# Designing a minibinder for a phage DUF2493 protein

A tryptophan stands out on the surface of this target, a DUF2493 domain-containing protein from unclassified Caudoviricetes. It shares the site with two tyrosines, a phenylalanine, several charged side chains and a loop of small residues.

Target sequence: MKRLLITGSRHTVDMKTIEHRLAHEFEEHPDAVLVHGGAAGADNIAGYIWFEFGGNVEVHYANWDQYGKAAGNIRNQEMVDLGAYLCLAFPMKQSTGTFDCIKRADKAGIPVETIMLGR

The binder has 63 residues, arranged as two helices joined by a loop.

Starting design: SEEEEILKAQLLEYYEMAGELDAEPEADTGDSEEAIKKRAEKKAVIKTIQKLKIDIKEVRAAQ

Co-folded model of the target and the binder:
Amino acid sequence: MKRLLITGSRHTVDMKTIEHRLAHEFEEHPDAVLVHGGAAGADNIAGYIWFEFGGNVEVHYANWDQYGKAAGNIRNQEMVDLGAYLCLAFPMKQSTGTFDCIKRADKAGIPVETIMLGR
Amino acid sequence: SEEEEILKAQLLEYYEMAGELDAEPEADTGDSEEAIKKRAEKKAVIKTIQKLKIDIKEVRAAQ
Repeated sequence: MKRLLITGSRHTVDMKTIEHRLAHEFEEHPDAVLVHGGAAGADNIAGYIWFEFGGNVEVHYANWDQYGKAAGNIRNQEMVDLGAYLCLAFPMKQSTGTFDCIKRADKAGIPVETIMLGR
Repeated sequence: SEEEEILKAQLLEYYEMAGELDAEPEADTGDSEEAIKKRAEKKAVIKTIQKLKIDIKEVRAAQ
């Protein structure tokens, strides 16, 4: 099972940039499972696009009830621990949570491609 | 198909709801009645998303 890890800004509305990059990836790896954290913005946009293409999507929601403010970081590590062939990151300048996931993916040896969003 | 397009529009709406409900705790912390209600609402939205994905796959397979 090939996993494509997604992380990105919770504030983006730039569906077109995300779609263009995912369309290319879907052409190369239509059988990949897109993995994301269920956050607003890039996560849910990417998940919707991949599903619309006919791809499989796996979502890992943060457990805010159990872990409080640490839940996002814990969820990020859980996704990275599953392994991925590529991490696509869609940060905006102020995206601290996105950079946490990028750091964890890089430490795990997962290739990371970053597409900086302006909006 | 029309059925698939209706289901996909619903899926997008529910993804937007889930994103709005997925908030890092700050001013709305702890075990307030509002916080408990919001967490239960999120669980229900997530279940609906999973069902919509299944329904869409079934419609696609029937075509």

All structures and binding effects described here are predicted by computation, and none is a laboratory measurement. In each trial, a script makes substitutions in the running best, and they carry forward only if the variant comes out ahead.

Trial 1. Following K8H and R60A, the complex with the target is predicted to be less stable. Each binder helix gives up a positive charge. Neither the starting design nor the variant can be placed reliably on the target, so there are no contacts to explain the difference. The starting design remains the running best.

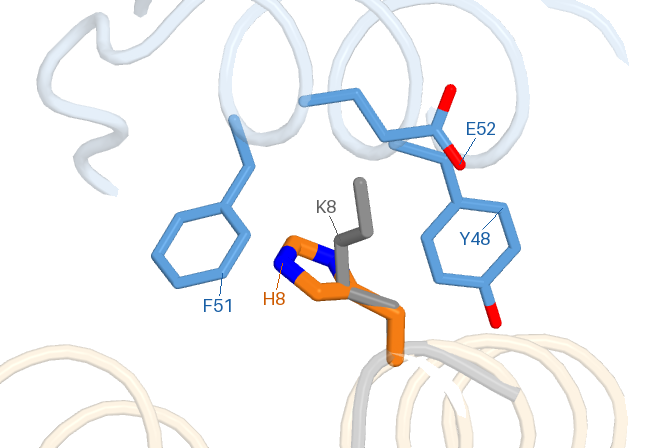
K8H with target Tyr48, Phe51 and Glu52; close-ups show the old side chain in gray, the new one in orange and target residues in blue. Only one of the repeated predictions is pictured each time, with dashes for its possible hydrogen bonds; the text goes by what most predictions agree on, which may be fewer bonds.

Trial 2. This trial tries A23G and K42Y, and predicted binding rises. The binder now takes a defined position. Its Tyr42, in the second helix, lies against target Tyr61 and Trp64 and hydrogen-bonds to the backbone of target Ala62, while its Gly23 only grazes Trp64. Tyrosine probably suits this aromatic patch by offering both a ring and a hydroxyl. Both substitutions carry forward.

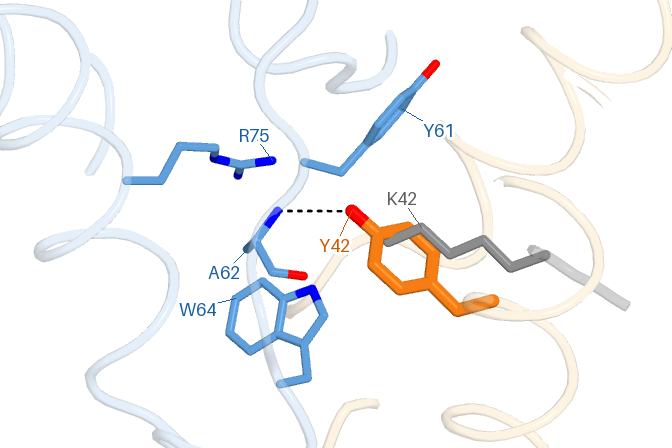
K42Y with target Tyr61, Ala62, Trp64 and Arg75.

Trial 3. If the binder undergoes P25L and K53V, its complex is expected to form much more readily. Leu25 reaches target Trp64, where proline made no lasting contact. Binder Lys53 only brushed target Val57, whereas Val53 rests on target Phe51. Elsewhere, binder Tyr15 and Thr29 meet target Tyr48 and Trp64 respectively, and binder Glu26 forms a salt bridge with target Arg10. Covering aromatic rings at both ends of the site plausibly drives the gain, and both substitutions stay.

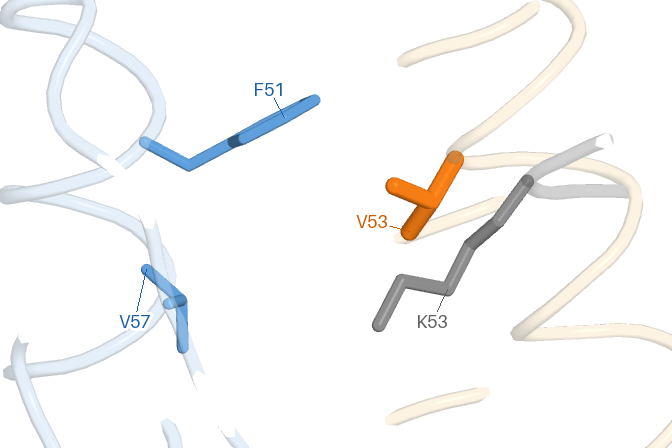
K53V with target Phe51 and Val57.

Trial 4. Following A18L, L25I, V45I and K57N, the modelled complex is less stable. Leu18 gains packing against target Tyr61, Ile25 still meets target Trp64, and position 45 stays out of the interface. However, Asn57 hardly reaches target Phe51, which the longer lysine covered, and binder Tyr15 leaves target Tyr48. These losses may outweigh the gain, and the running best stands.

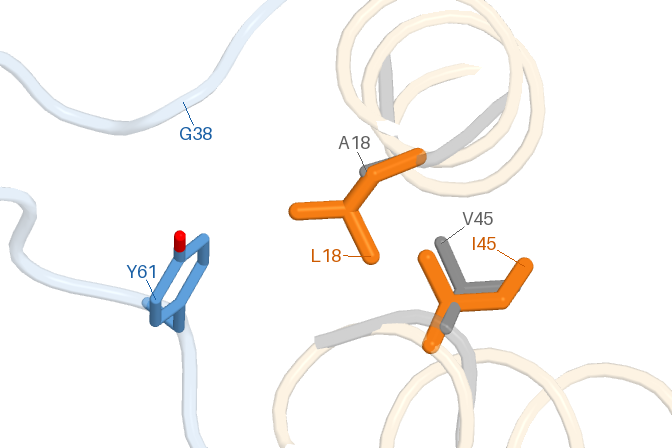
A18L and V45I with target Gly38 and Tyr61.

Trial 5. With L11Y and E26R, computed binding drops. Tyr11 spans target Tyr48 as well as Phe51, and binder Tyr15 picks up target His36 and Gly47. But Arg26 puts a positive charge beside target Arg10, where glutamate made a salt bridge, and binder Arg60 comes off Phe51. Charge repulsion is a likely contributor. Neither substitution is kept.

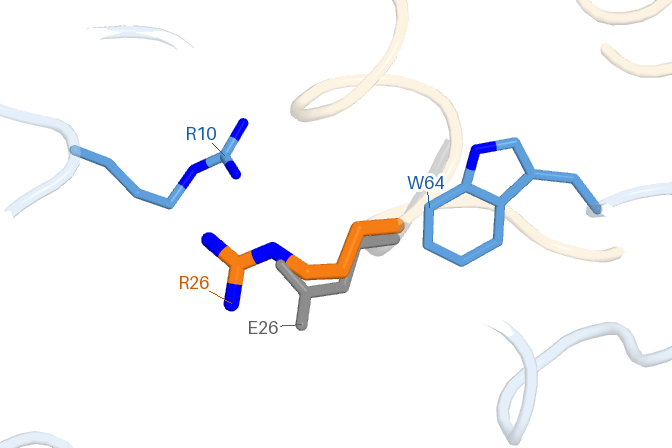
E26R with target Arg10 and Trp64.

Trial 6. If the binder takes on L25M and E26D, the complex is predicted to form less readily. Both new residues still touch target Trp64, and Asp26 preserves the salt bridge to target Arg10. The contacts therefore do not explain the result, though a shorter acid or a more flexible methionine might fit less well. The running best is unchanged.

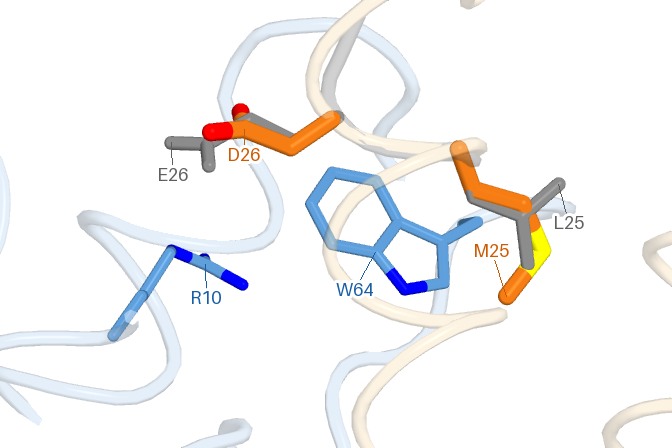
E26D and L25M with target Arg10 and Trp64.

Trial 7. Following L25V and K43G, the predicted complex is far less stable. Val25 still meets target Trp64, but Gly43 cannot make lysine's salt bridge to target Asp65. Although binder Asp22 gains a hydrogen bond to Trp64, binder Tyr42 loses its bond to target Ala62, and binder Tyr15 and Thr29 lose packing. Both new residues favor helices less than the old ones, which may explain the wider disruption. The variant is discarded.

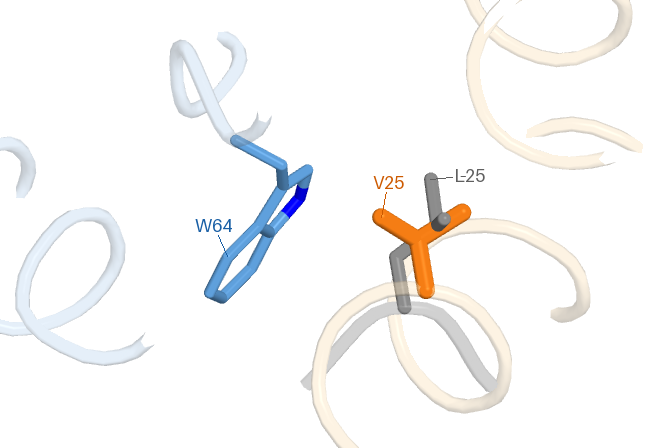
L25V with target Trp64.

Trial 8. This trial tries L12Y, E16I, L25W and I56V, and modelled binding falls. Tyr12 adds a hydrogen bond to target Glu52, while positions 16 and 56 keep similar contacts. Trp25, however, fails to hold target Trp64 as leucine did, and the salt bridge from binder Glu26 to target Arg10 disappears, along with some packing by binder Tyr15 and Thr29. Tryptophan may be too bulky here. Nothing carries forward.

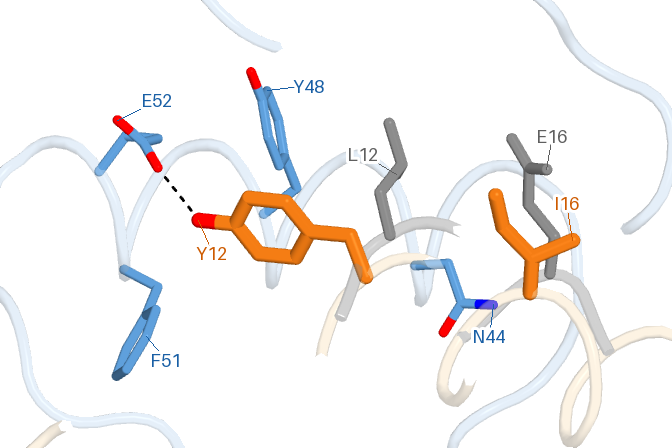
L12Y and E16I with target Asn44, Tyr48, Phe51 and Glu52.

Trial 9. If the binder undergoes E26K and I49M, its complex is expected to form much less readily. Met49 makes fuller contact with target Tyr61 than isoleucine did, but Lys26 turns attraction to target Arg10 into repulsion, and binder Tyr42 loses its backbone hydrogen bond. Together with trial 5, this suggests that a positive charge is poorly suited to position 26. The running best holds.

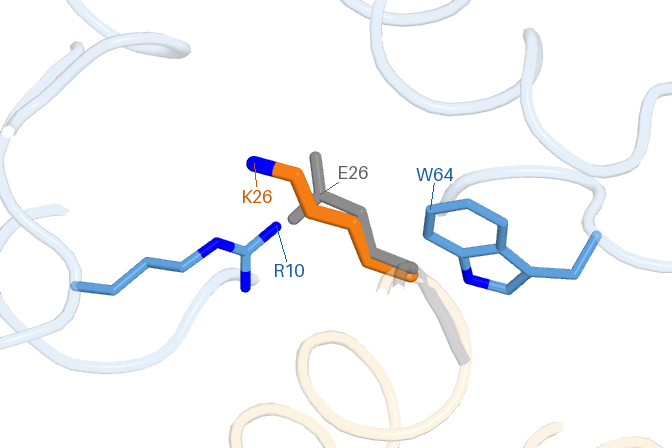
E26K with target Arg10 and Trp64.

Trial 10. Following L25F, I36V, Y42K and Q50E, the computed complex is much less stable. Phe25 keeps contact with target Trp64, and positions 36 and 50 have no steady partner before or after. Lys42 merely skims target Tyr61, Ala62 and Trp64, giving up tyrosine's packing and hydrogen bond, which is probably the main cost. Binder Asp22 also loses its salt bridge to target Arg75. The set is dropped.

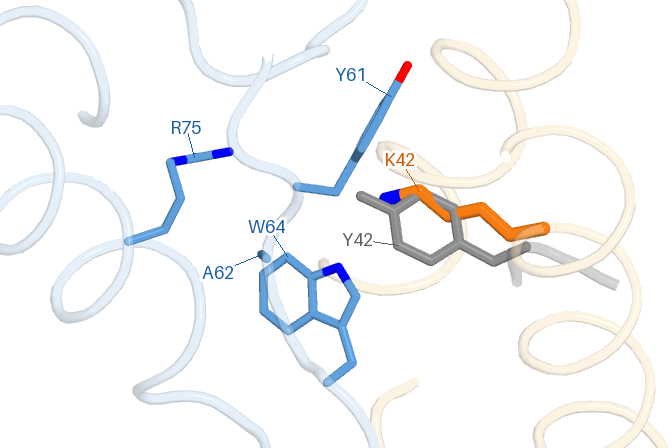
Y42K with target Tyr61, Ala62, Trp64 and Arg75.

Trial 11. With Y15Q, E16D, T29S and R39K, predicted binding rises. In the binder's loop, Ser29 stays against target Trp64 and adds hydrogen bonds to the backbone of target Gly68 and Lys69, where threonine only packed. Binder Arg60 also gains a salt bridge to target Glu52. These additions seem to outweigh the losses: Gln15 leaves target Tyr48, Asp16 drops a faint contact with target Asn44, and Lys39 touches target Asp65 without arginine's salt bridge. All four substitutions join the running best.

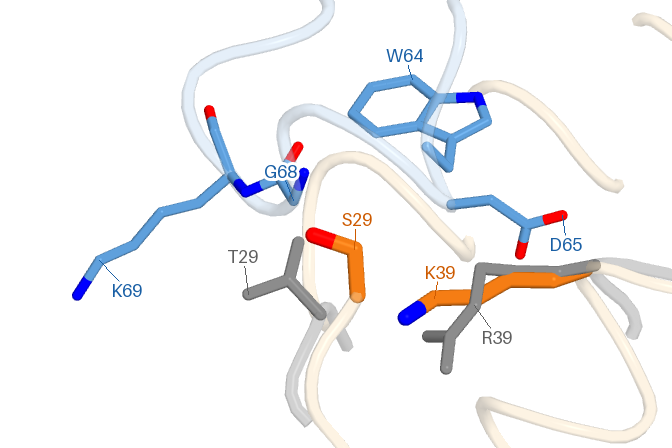
T29S and R39K with target Trp64, Asp65, Gly68 and Lys69.

Trial 12. If the binder receives Q15Y, A18L, K39R and Y42W, the complex is predicted to form far less readily. Tyr15, Leu18 and Arg39 add interactions with target Tyr48, Tyr61 and Asp65 respectively. Trp42 keeps the aromatic packing but lacks tyrosine's hydrogen bond to target Ala62, and binder Asp22 parts from target Arg75. A ring alone appears insufficient at position 42, and the variant is set aside.

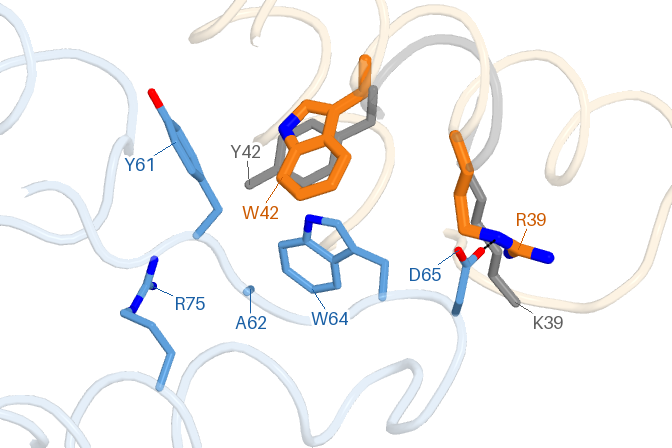
Y42W and K39R with target Tyr61, Ala62, Trp64, Asp65 and Arg75.

Trial 13. Following E26S, I46R, I49F and R60W, the modelled complex is far less stable, and the binder's position becomes uncertain. In the running best, Glu26 pairs with target Arg10, Ile46 and more faintly Ile49 touch target Tyr61, and Arg60 engages target Phe51 and Glu52. Changing them together may remove too many anchors, but there are no dependable new contacts to check. None is retained.

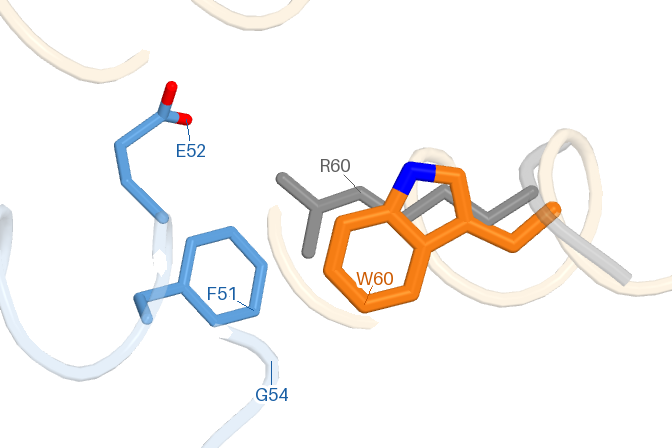
R60W with target Phe51, Glu52 and Gly54, the variant overlaid on the earlier design's pose.

Trial 14. This trial tries L25W, S29H, Y42Q and R60M, and computed binding drops sharply. Trp25, His29 and Met60 all lose the steady contacts of their predecessors, and Gln42 only brushes target Ala62 and Trp64. Binder Val53 and Lys57 also lift off target Phe51. New packing between binder Lys43 and target Asp65 apparently cannot offset losses at both ends of the site, so the running best stays.

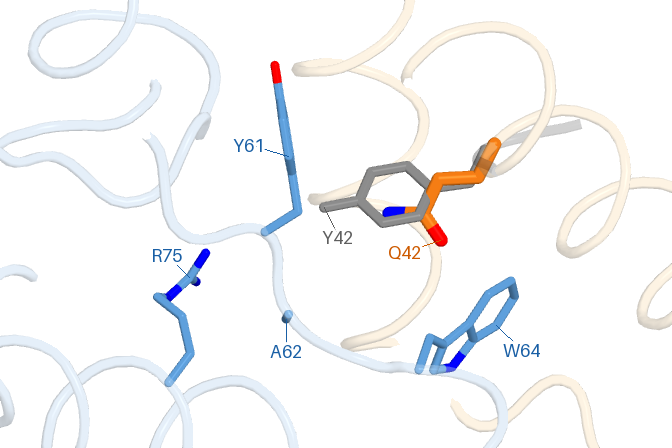
Y42Q with target Tyr61, Ala62, Trp64 and Arg75.

Trial 15. If the binder undergoes L11W, A18H, G19Y and E26L, its complex is expected to form less readily. Trp11 keeps leucine's partners, while His18 and Tyr19 turn glancing contacts into packing and hydrogen bonds around target Gly38 and Asn44. Yet Leu26 cannot form a salt bridge with target Arg10, binder Asp22 loses target Arg75, and binder Gln15 loses its bond to Asn44. The extra contacts seem a poor trade for charge pairing, and the variant is dropped.

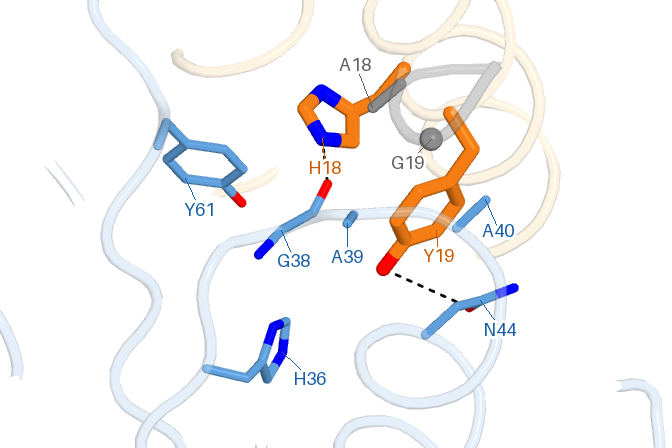
G19Y and A18H with target His36, Gly38, Ala39, Ala40, Asn44 and Tyr61.

Trial 16. Following G19W, S29Y, K39A and I46T, the predicted complex is much less stable. Trp19 lies on target Ala39, Ala40 and Asn44, and binder positions 39 and 46 keep their partners. Tyr29, though, only grazes target Lys69, forfeiting serine's backbone hydrogen bonds. Binder Gln15 and Tyr42 lose their hydrogen bonds too, and binder Lys8 loses packing on target Glu52. The large rings may displace the binder. Nothing is kept.

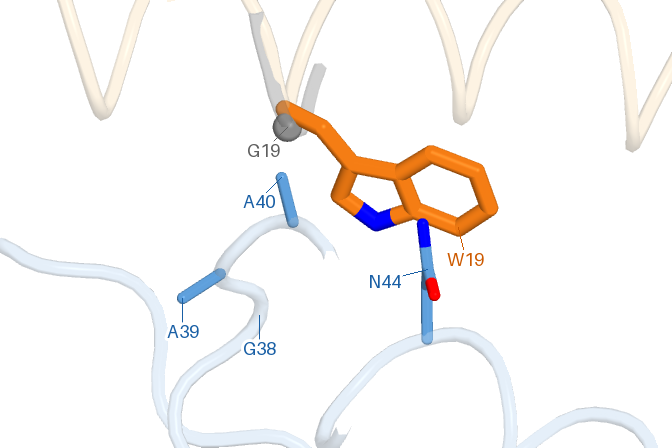
G19W with target Gly38, Ala39, Ala40 and Asn44.

Trial 17. With D22H and E26F, modelled binding falls steeply. Both new rings touch target Trp64, but the salt bridges vanish: Asp22 had paired with target Arg10 and Arg75, and Glu26 with Arg10. Binder Tyr42 also loses its hydrogen bond, and binder Lys57 leaves target Phe51. The two arginines appear to need acidic partners, which the running best retains.

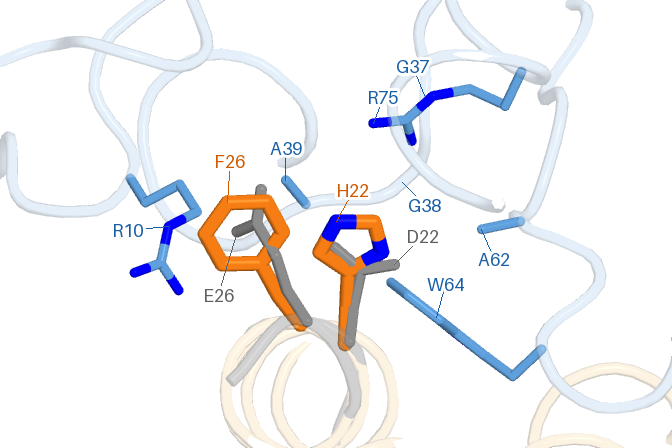
D22H and E26F with target residues including Arg10, Ala39, Trp64 and Arg75.

Trial 18. If the binder takes on Q15Y, L25I, S29T and K39R, the complex is predicted to form less readily. This largely reverses trial 11. Tyr15 regains target Tyr48, Arg39 bridges to target Asp65, and Ile25 stays on target Trp64. However, Thr29 lacks serine's backbone hydrogen bonds, binder Lys57 leaves target Phe51, and binder Arg60 loses its salt bridge. The result supports serine at position 29 without isolating it, and the running best stands.

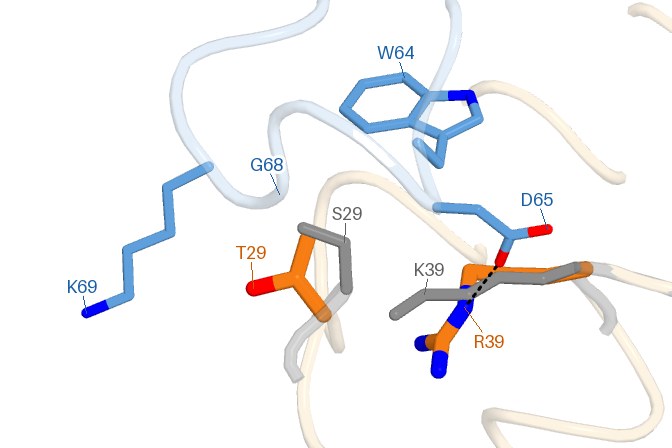
S29T and K39R with target Trp64, Asp65, Gly68 and Lys69.

Trial 19. Following K39L and Y42W, the computed complex is far less stable. Leu39 loses target Asp65 and scarcely reaches target Trp64, while Trp42 makes no lasting contact. Binder Ser29 loosens its hold on target Gly68 and Lys69, and binder Asp22 gains packing on Trp64 but loses target Arg75. As in trial 12, tryptophan seems a poor substitute for tyrosine here. Both substitutions are discarded.

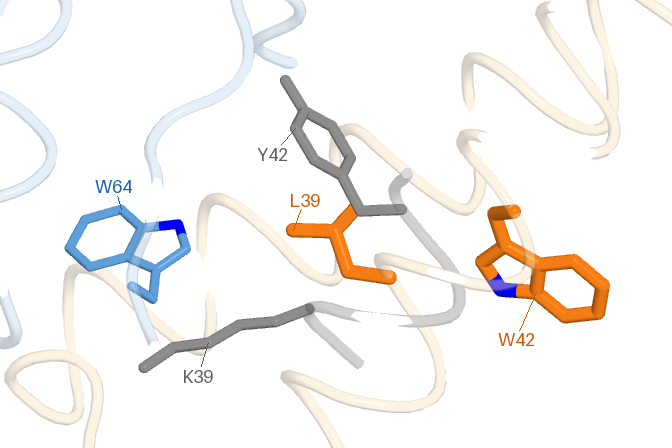
Y42W and K39L with target Trp64, the old binder overlaid on the new pose.

The best design overall comes from trial 11. It carries Y15Q, E16D, A23G, P25L, T29S, R39K, K42Y and K53V, has a confidently modelled interface, and is predicted to bind far better than the start.

Final design: SEEEEILKAQLLEYQDMAGELDGELEADSGDSEEAIKKKAEYKAVIKTIQKLVIDIKEVRAAQ

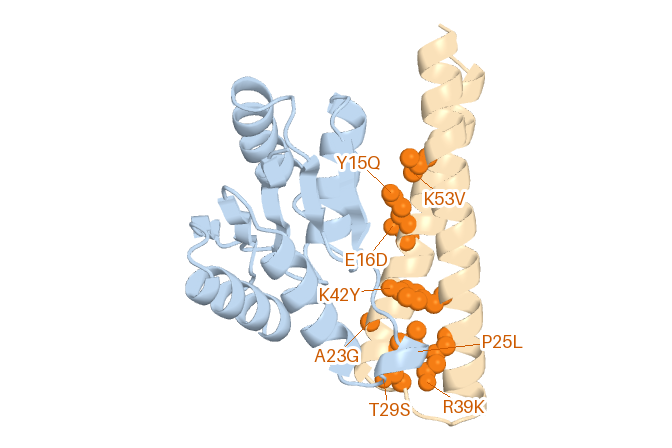
The whole final complex, with the target in pale blue, the binder in pale orange and side chains that differ from the start as orange spheres.

The predictions favor a binder that surrounds target Trp64, here with Leu25, Glu26, Ser29, Lys39 and Tyr42. Tyrosine has strong support at position 42, where it combines aromatic packing with a hydrogen bond to the backbone of target Ala62. That bond is missing in every large predicted drop for which the binder can be placed. Leucine is favored at position 25, and a small hydrogen-bonding serine at 29. Nearby, binder Ile46 covers target Tyr61 and binder Lys43 pairs with target Asp65.

They also favor acids at binder positions 22 and 26, facing the target's Arg10 and Arg75 pair. At the other end of the site, target Tyr48 and Phe51 call for nonpolar cover, supplied by binder Leu11, Leu12, Val53, Ile56 and the long side chain of Lys57, while binder Lys8 and Arg60 offer positive charges to target Glu52.

The changes to avoid, by these predictions, are a positive charge at binder position 26, loss of the acidic pair, replacement of Tyr42, and bulky rings at 19, 25 or 29. Because every trial combines substitutions, each preference is an inference. Still, added packing repeatedly fails to improve predicted binding when key salt bridges or backbone hydrogen bonds are lost along with it.